# Mutating a nanobody against a thioredoxin domain-containing protein

Our target is a thioredoxin domain-containing protein from Pseudomonadota.

Target sequence: MKTVNDASFQSDVIDASQRNPVVVCFAAEWSHPSQSAVASLEQMESSYAGRATFVTMDFDENQHTADRYGVSVMPGFVVFANSQPRDGWSGVYADTIREKLDQVIPRSSNTPSDAGDRPQRR

Starting nanobody, numbered sequentially rather than by an antibody scheme: QVQLQESGGGLVQAGGSLRLSCAASGYISSINLMGWYRQAPGKEREFVAAIDTRGDTDYADSVKGRFTISRDNAKNTVYLQMNSLKPEDTAVYYCAAWVFKGGFKEYWGQGTQVTVSS

The two are predicted to dock like this:
Amino acid sequence: MKTVNDASFQSDVIDASQRNPVVVCFAAEWSHPSQSAVASLEQMESSYAGRATFVTMDFDENQHTADRYGVSVMPGFVVFANSQPRDGWSGVYADTIREKLDQVIPRSSNTPSDAGDRPQRR
Amino acid sequence: QVQLQESGGGLVQAGGSLRLSCAASGYISSINLMGWYRQAPGKEREFVAAIDTRGDTDYADSVKGRFTISRDNAKNTVYLQMNSLKPEDTAVYYCAAWVFKGGFKEYWGQGTQVTVSS
């Protein structure tokens, strides 16, 4: 699972999300729940191969990006597709990490909550 | 809720300029990020530019050096200054806004047509 920083965010997250959704997990050394979330993502990465890319960002070293996307609670998640934010959430999901990912990552089909030029259907 | 209203689109000759505006209303203090996207006929919607609450900006490579995103906090309005326009810039331009704190929300305007003639 790749580590991303403020300097690489454009290429490794925004641009990369044009090919597949990119799930960004913010973690911190002082946050055991966020370290557990990273470990859980590493365990499930292969089951999302070809459907999503998982990356981590250190919260303390990447405050610019964290602030931009409203990340303040560890773990923090932001999902990108087609160069745009698609979802975000925070907090520990010990029983439900896969459930949350499956709600926001299409199973080889379109994102269910695309808000293009049509009225919102959420 | 946030409402977005675009304006400023139109027909312009290649090499010309346009300025798009996006006025935000409603619970605008919660907005974390605003940006512009565009969609040409038969193509996928693509990123153009974004600006955050600190005023930091990002641009697609195809518009860097030609387009400038800016904001006027007093008017709750984001602008896209488009210079040196090319026929390839012809598209419907959409304003977007995102709220991340307190739950993810995204808002889109209805779009404004930009047509660049050669």
């Amino acid at each position: 699972m790749k580590t991303v920083n403020d300097a690489s965010f454009q290429s490794d997250v925004i641009d990369a999300s044009q090919r597949n959704p990119v799930v960004v997990c913010f973690a911190a050394e002082w946050s055991h729940p966020s370290q557990s979330a990273v470990a859980s993502l590493e365990q499930m990465e292969s089951s999302y191969a070809g459907r999503a890319t998982f990356v981590t960002m250190d919260f303390d070293e990447n405050q610019h990006t964290a602030d931009r996307y409203g990340v303040s609670v560890m773990p923090g998640f932001v999902v990108f597709a087609n160069s745009q934010p698609r979802d975000g959430w925070s907090g520990v999901y010990a029983d439900t990490i896969r459930e949350k990912l499956d709600q926001v990552i299409p199973r080889s089909s379109n994102t269910p909550s695309d808000a293009g030029d049509r009225p919102q259907r959420r | 809720q946030v409402q977005l209203q675009e304006s400023g689109g139109g027909l312009v000759q290649a090499g010309g300029s346009l300025r798009l505006s996006c006025a935000a209303s409603g619970y605008i203090s919660s907005i974390n990020l605003m940006g512009w996207y565009r969609q040409a006929p038969g193509k996928e919607r693509e990123f153009v530019a974004a600006i955050d609450t600190r005023g930091d900006t990002d641009y697609a490579d195809s518009v860097k050096g030609r387009f400038t995103i800016s904001r006027d906090n007093a008017k709750n309005t984001v602008y896209l200054q488009m210079n040196s326009l090319k026929p390839e810039d012809t598209a419907v331009y959409y304003c977007a806004a995102w709220v991340f704190k307190g739950g993810f929300k995204e808002y889109w305007g209805q779009g404004t047509q930009v047509t660049v003639s050669s």

Every structure and change in binding we discuss is a computed prediction, with nothing measured at the bench.

## Trial 1: D52W, F104L and E106K

We begin with three mutations. The nanobody's D52, in CDR2, forms a salt bridge with target R68. In CDR3, F104 lies along the target's P85, R86 and D87, and E106 grazes the same strand.

The modelled interaction gets much weaker, and the variant has no reliable placement. Losing both a charge pair and an aromatic ring could explain that, but we cannot separate the effects.

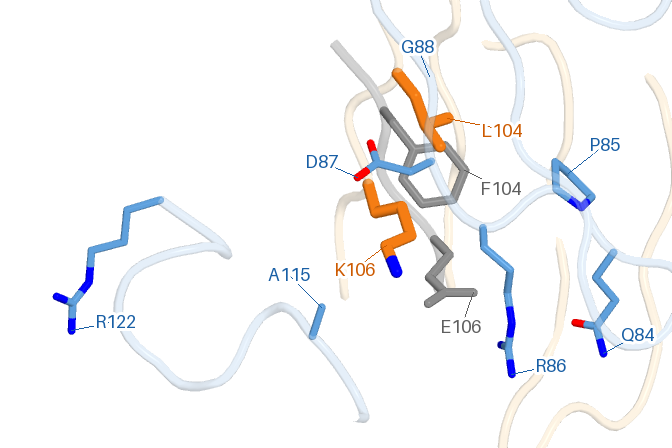
F104L and E106K near target Q84 to G88, with old side chains in gray, new ones in orange and target residues in blue. In every panel, a dashed line is a polar contact in that particular model; the text follows the consensus of the predictions, so the two can differ.

## Trial 2: L33W, D52N and F100L

The starting design remains our baseline, the best so far. Its L33, in CDR1, joins D52 against target R68, while F100, in CDR3, rests on target Y69 and P85.

This variant is predicted to bind far more weakly, and its contacts are too uncertain to read. Tryptophan may crowd the arginine just as asparagine removes a partner charge, and leucine may cover less surface than the ring.

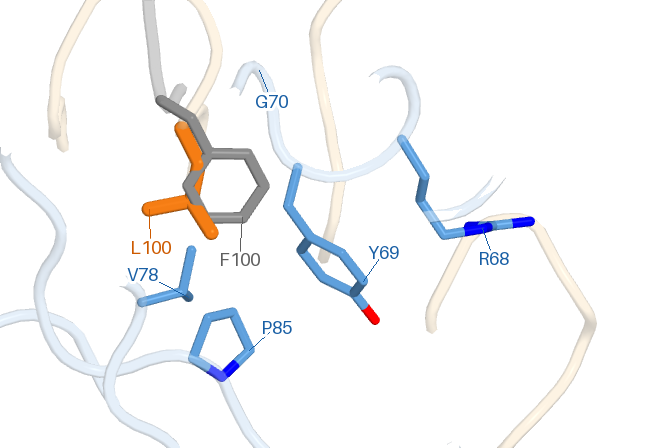
F100L with target R68, Y69, G70 and P85.

## Trial 3: R54H, D56Y, F100Y and F104E

In CDR2, R54 makes a salt bridge to target D67, and D56 hydrogen bonds to target H64. Both change here, along with the phenylalanines that meet target P85.

Together, the mutations are predicted to destabilize the complex severely, and no dependable structure emerges. Histidine is mostly neutral, so it probably replaces arginine poorly, though any of the four could be responsible.

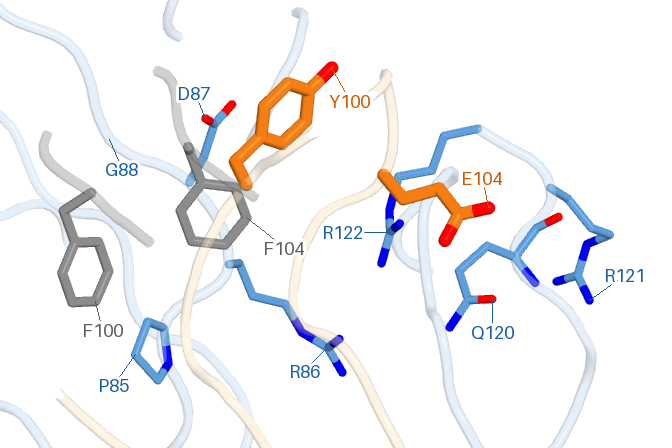
F100Y and F104E laid onto the baseline's pose, beside target P85 to G88.

## Trial 4: D58T

Now consider a single mutation in CDR2. Like D52, the nanobody's D58 forms a salt bridge with target R68.

Predicted binding is essentially unchanged, so the baseline keeps D58. The threonine hydrogen bonds to R68 instead, which suggests that a neutral polar group is enough here while D52 still supplies a negative charge.

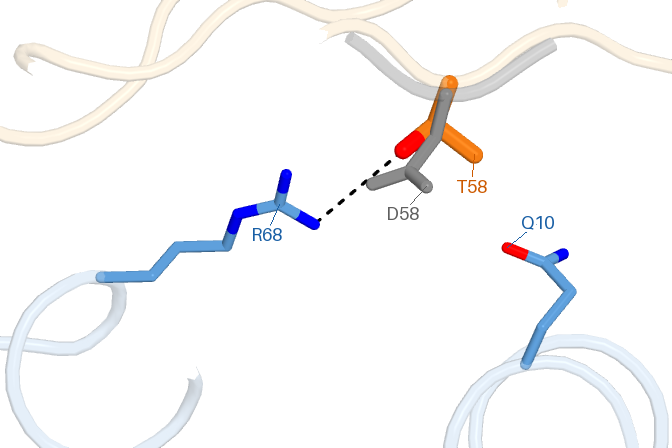
D58T with target Q10 and R68.

## Trial 5: L33E, D58E and Y107R

The nanobody's L33 and D58, both in contact with target R68, become glutamates. Y107, in CDR3, has no lasting contact with the target.

The result is a much weaker modelled interaction, with no trustworthy arrangement of the chains. More acid near an arginine sounds attractive, but leucine's nonpolar surface may matter more than extra charge.

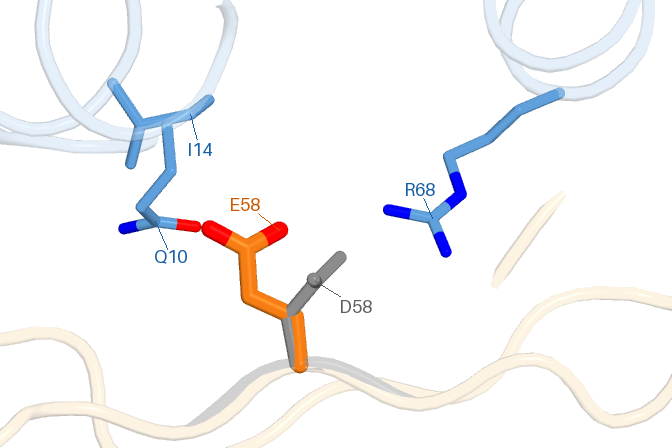
D58E overlaid on the baseline's pose, with target Q10, I14 and R68.

## Trial 6: F100N

What happens if only F100 changes? Its ring sits against target Y69 and P85, and asparagine is smaller and polar.

The nanobody is predicted to bind more weakly, so F100 stays. N100 hydrogen bonds to the backbone of target Y69 and touches G70. Elsewhere, binder N32 gains a hydrogen bond to the backbone of target D67, while binder Y37 loses its bond to that of S83. The new polar contacts apparently do not repay the loss of aromatic packing.

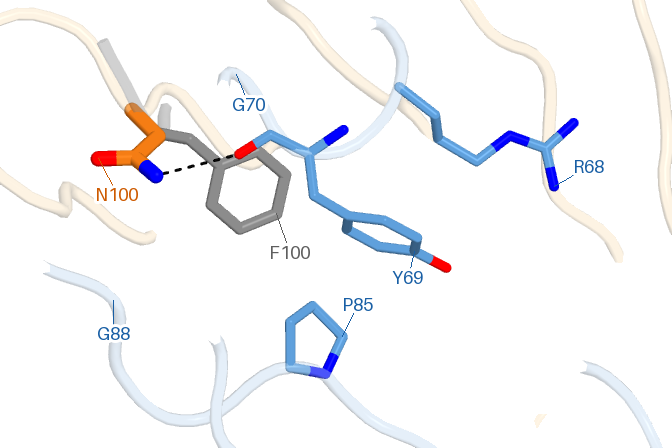
F100N among target R68, Y69, G70 and P85.

## Trial 7: T57A, D58T and W98F

D58T returns, again replacing a salt bridge partner of target R68. Its neighbour T57 only brushes that arginine. W98, in CDR3, leans on target P85 and hydrogen bonds to its backbone.

The modelled interaction gets stronger, and all three mutations enter the baseline. F98 fits against target Q84 and P85, and binder E106 gains a hydrogen bond to Q84. A57 makes no persistent contact, and T58 only skims target Q10 and R68. The smaller ring may suit this strand better. Since D58T alone changed little, the gain probably involves W98F or T57A, but neither is isolated.

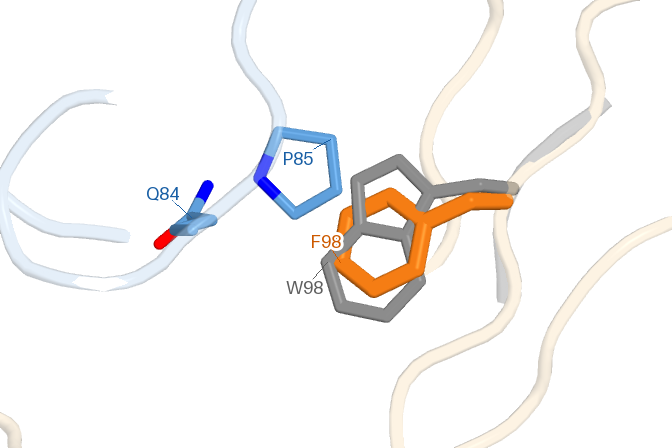
W98F beside target Q84 and P85.

## Trial 8: A57P, F104T and E106I

In this baseline, A57 has no steady partner, F104 covers target P85 to D87, and E106 has its hydrogen bond to target Q84.

Changing them is predicted to destabilize the complex greatly, and the binding geometry becomes uncertain. Threonine may be too small to replace the ring, and proline could distort CDR2.

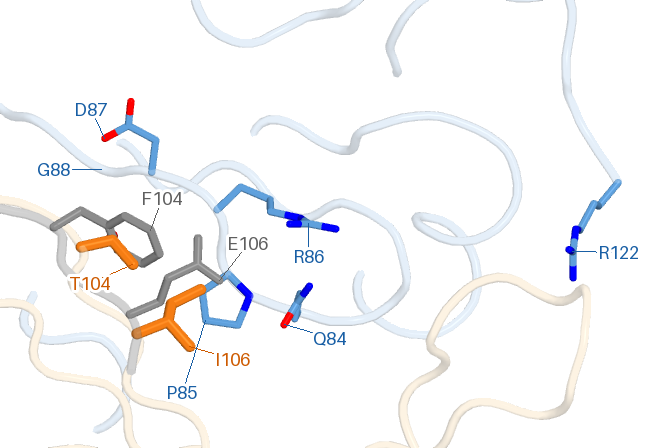
F104T and E106I with target Q84 to G88.

## Trial 9: D52E, Y59I, F100I and F104L

Here the nanobody's D52, paired with target R68, grows by one carbon. Y59 in CDR2, which lightly touches target Q10, becomes aliphatic, as do F100 and F104 around target P85.

Predicted binding is far weaker, and we get no credible view of the interface. Keeping charge and hydrophobicity is not sufficient in this combination, perhaps because reach and flat ring shape also matter.

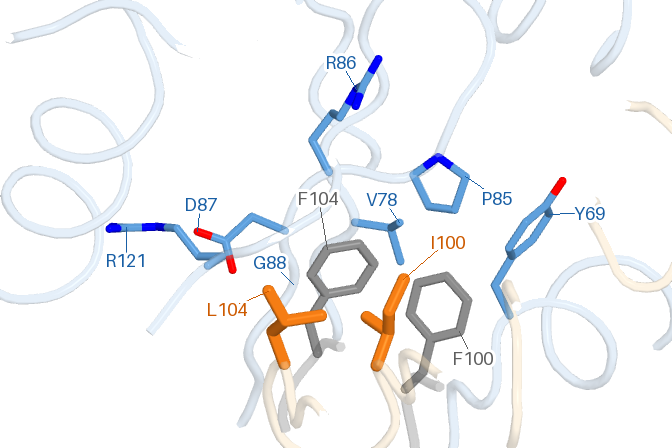
F100I and F104L with target Y69 and P85 to G88.

## Trial 10: E106S

Next, E106 in CDR3 changes by itself. The glutamate hydrogen bonds to target Q84, and serine is shorter and uncharged.

This nanobody is predicted to bind more tightly and becomes the baseline. Yet S106 has no consistent contact with the target, so the contacts do not explain the gain. One possibility is that holding a charged group at the interface costs more than its hydrogen bond returns.

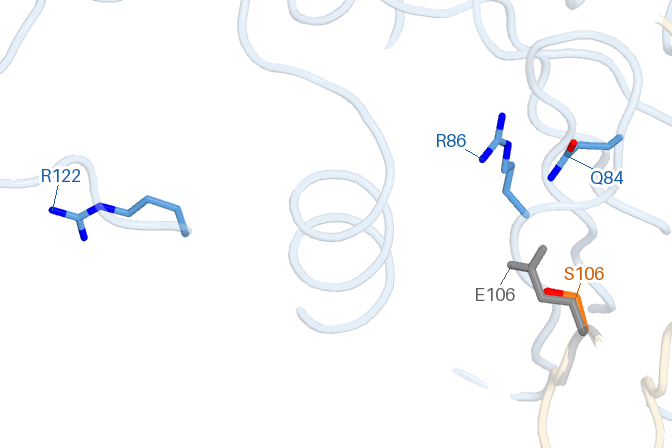
E106S with target Q84, R86 and R122.

## Trial 11: N32D, M34T, D56T and G102S

N32, in CDR1, grazes target R68 and G70, while M34 in the same loop and G102 in CDR3 have no regular partners. D56 touches and hydrogen bonds to target H64, and its backbone bonds to R68.

The set is predicted to stabilize the complex, and we carry all four forward. T56 keeps the packing and the backbone bond but drops the hydrogen bond to H64. D32 just brushes R68, and T34 and S102 make no lasting contact.

Other binder residues change partners. K101 gains a salt bridge to target D67, and the backbone of R45 bonds to target Q18. F47 moves from target S83 to Q10, and Y37 loses its bond to S83. The nanobody may be settling differently on the surface, though no single mutation can take the credit.

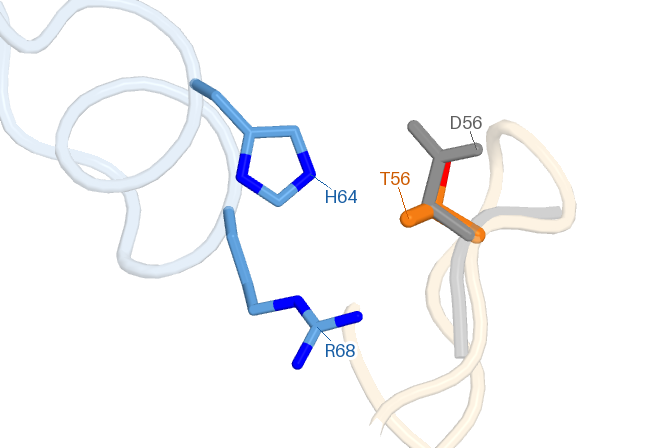
D56T with target H64 and R68.

## Trial 12: R54L, F98L, F100M and F104Y

This trial replaces the nanobody's R54, which pairs with target D67, and the phenylalanines at 98, 100 and 104, which gather around target P85.

The modelled interaction weakens sharply, leaving the nanobody without a well-defined position. Leucine cannot form the salt bridge, and reshaping the aromatic cluster probably adds to the cost. We cannot tell whether F104Y alone would be tolerated.

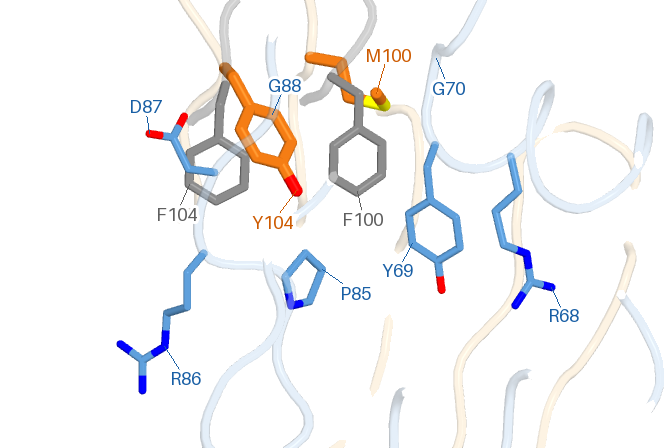
F104Y and F100M placed on the baseline's pose, with target R68 to G70 and P85 to G88.

## Trial 13: L33I, D52E and Y59K

By now, binder L33 nestles against target R68 and Y69. D52 retains its salt bridge to R68, and Y59 is at the fringe, by target Q10.

The variant is predicted to bind much more weakly, with no reliable contacts to inspect. Two of these mutations look conservative, so the fit around R68 may be exacting, although the new lysine could also be at fault.

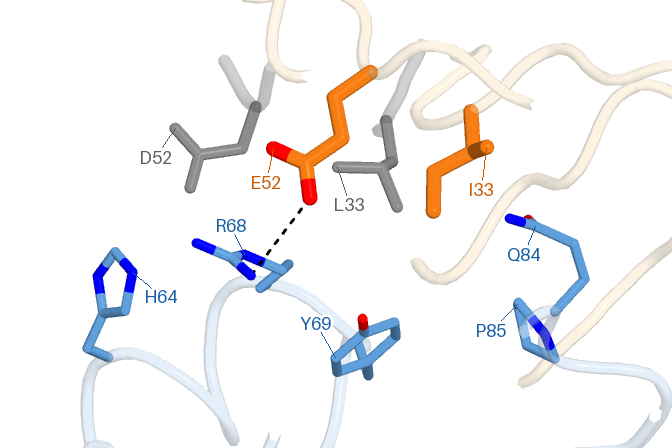
L33I and D52E with target H64, R68 and Y69.

## Trial 14: T56Q, Y59L, F98D and F104D

In CDR2, T56 sits against target H64 and Y59 skims target Q10. In CDR3, aspartates replace F98 and F104, which both lie on the target strand carrying P85.

We see a large predicted destabilization, and no convincing binding mode. Small charged groups are probably poor covers for a proline, and D104 might also repel target D87.

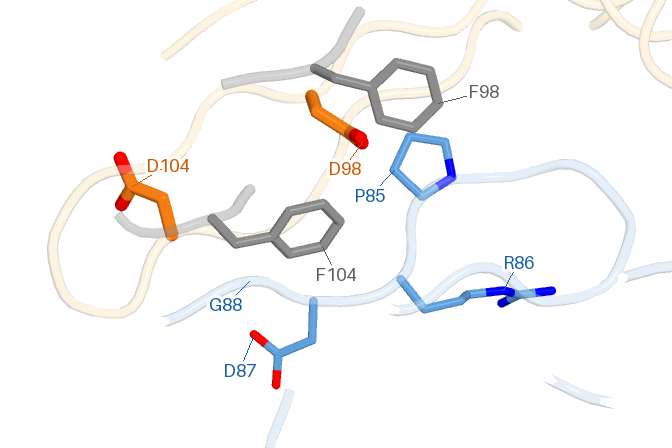
F104D and F98D superposed on the baseline's pose, beside target P85 to G88.

## Trial 15: T56S, F98Y, V99T and S102R

Binder T56, against target H64, loses a methyl group, and F98, against target P85, gains a hydroxyl. V99 and S102 in CDR3 have no stable target contacts.

The modelled interaction gets weaker, and the baseline stands. S56 keeps the backbone bond to target R68 but no longer rests on H64, Y98 still meets P85, and T99 and R102 find no steady partners. The missing methyl may matter, but so may the added hydroxyl.

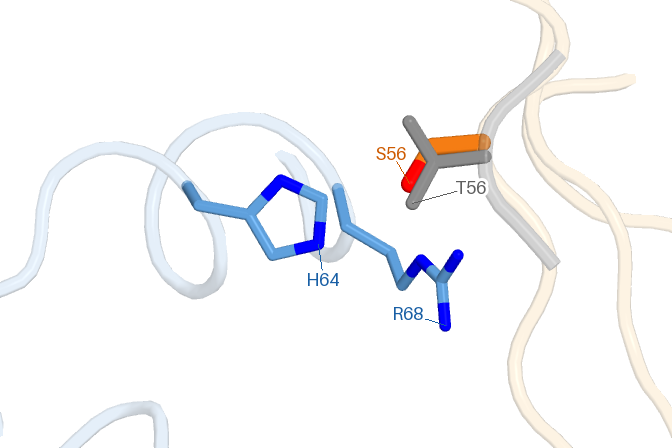
T56S with target H64 and R68.

## Trial 16: F98Y

Now we see F98Y alone, so the only difference is a hydroxyl on a CDR3 ring that contacts target P85.

That is predicted to destabilize the complex, and F98 stays. Y98 remains on P85 and binder F104 gains contact with target G88, but binder R45 loses its backbone bond to target Q18. The hydroxyl may nudge the nanobody into a less favorable seating, and it could account for some of the previous trial's loss.

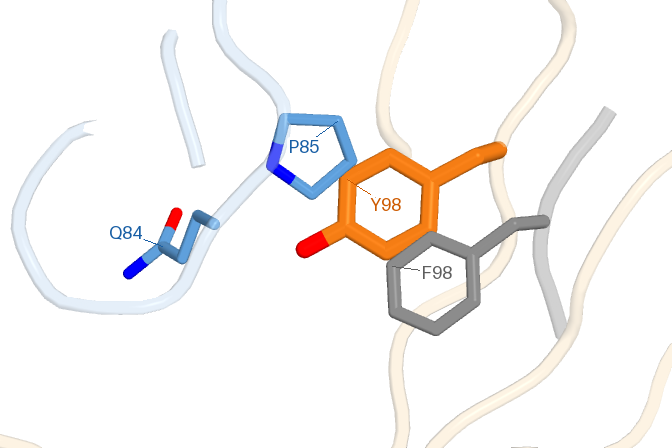
F98Y beside target Q84 and P85.

## Trial 17: T56W, F100R and F104N

A bulky ring replaces binder T56 beside target H64. Polar side chains replace F100, on target Y69 and P85, and F104, on P85 to D87.

Binding is predicted to be far weaker, and the nanobody's placement is unresolved. As with F100N, lost aromatic packing is a plausible cause, and W56 may add crowding.

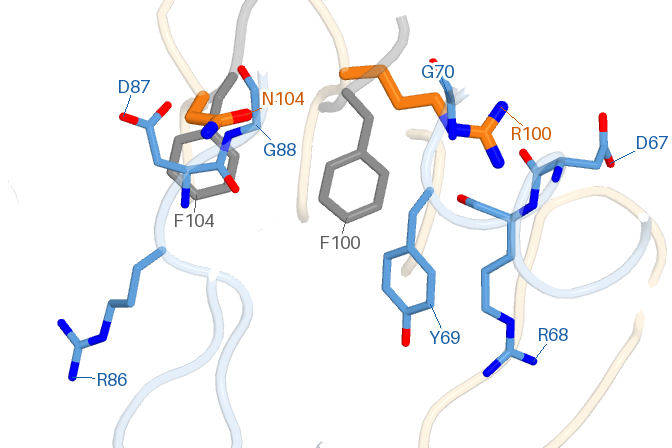
F100R and F104N laid onto the baseline's pose, with target D67 to G70 and R86 to G88.

## Trial 18: A57P, T58Y, F100L and F104R

In the current baseline, A57 lightly touches target R68 and T58 hydrogen bonds to it. They change together with F100 and F104, which share target P85.

The modelled interaction becomes much weaker, with no dependable geometry. Proline and tyrosine could disturb CDR2 around the arginine while CDR3 loses two rings, so there are several possible causes.

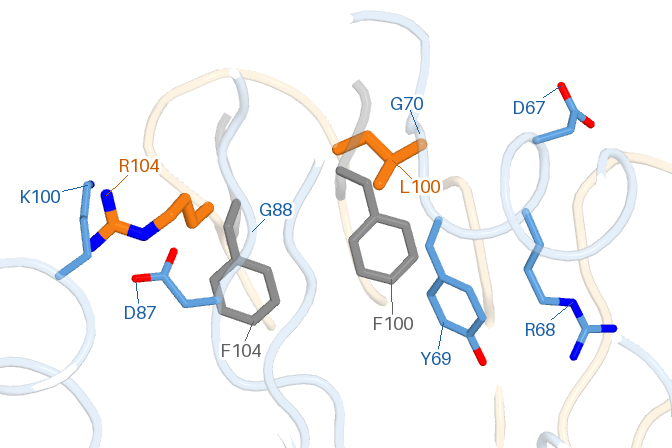
F104R and F100L overlaid on the baseline's pose, with target D67 to G70, D87 and G88.

## Trial 19: F104D

Here the nanobody's F104 changes alone. Aspartate replaces the ring that spans target P85, R86 and D87.

This one mutation is predicted to destabilize the complex severely, leaving no interface we can trust. Although target R86 offers a positive charge, the site seems to need broad nonpolar contact, and nearby D87 may repel an acid.

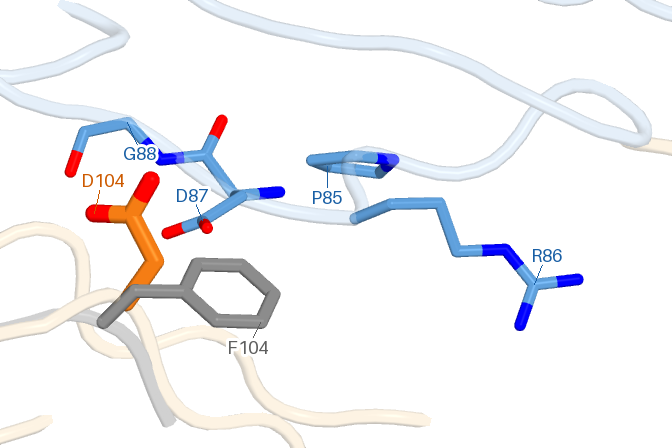
F104D placed on the baseline's pose, beside target P85 to G88.

## The design with N32D, M34T, D56T, T57A, D58T, W98F, G102S and E106S

The best design overall combines the mutations of trials 7, 10 and 11. It is predicted to bind far more tightly than the starting nanobody, and its interface is modelled with confidence.

Final sequence: QVQLQESGGGLVQAGGSLRLSCAASGYISSIDLTGWYRQAPGKEREFVAAIDTRGTATYADSVKGRFTISRDNAKNTVYLQMNSLKPEDTAVYYCAAFVFKSGFKSYWGQGTQVTVSS

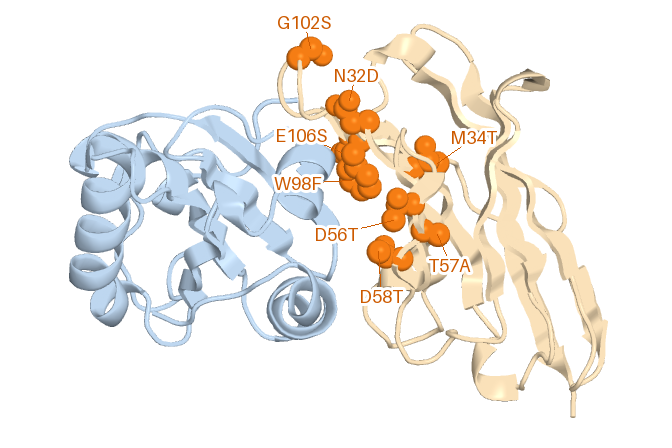
The whole final complex, with the target in pale blue, the nanobody in pale orange and side chains that differ from the start as orange spheres.

So what does this target want? Around its P85, the predictions favor phenylalanines at binder positions 98, 100 and 104. This is our firmest lesson, because F98Y, F100N and F104D each weaken the modelled interaction alone, F104D most of all.

Around target R68, they favor a nonpolar leucine at binder position 33 and a short acid at 52, though these were only changed alongside other residues. Position 58 accepts a small polar side chain, either aspartate or threonine. On the same target helix, D67 pairs with the binder's positive R54 and K101, and H64 meets its compact T56. The nanobody framework adds support, with Y37 and W108 on target Q84, F47 on Q10 and I14, and the backbone of R45 bonded to Q18.

The predictions argue against putting polar or charged groups into the aromatic cluster, and against replacing several central contacts at once. They favor keeping that core and adjusting its edges, where a small neutral residue such as S106 can do better than a charged one, even at the price of a hydrogen bond.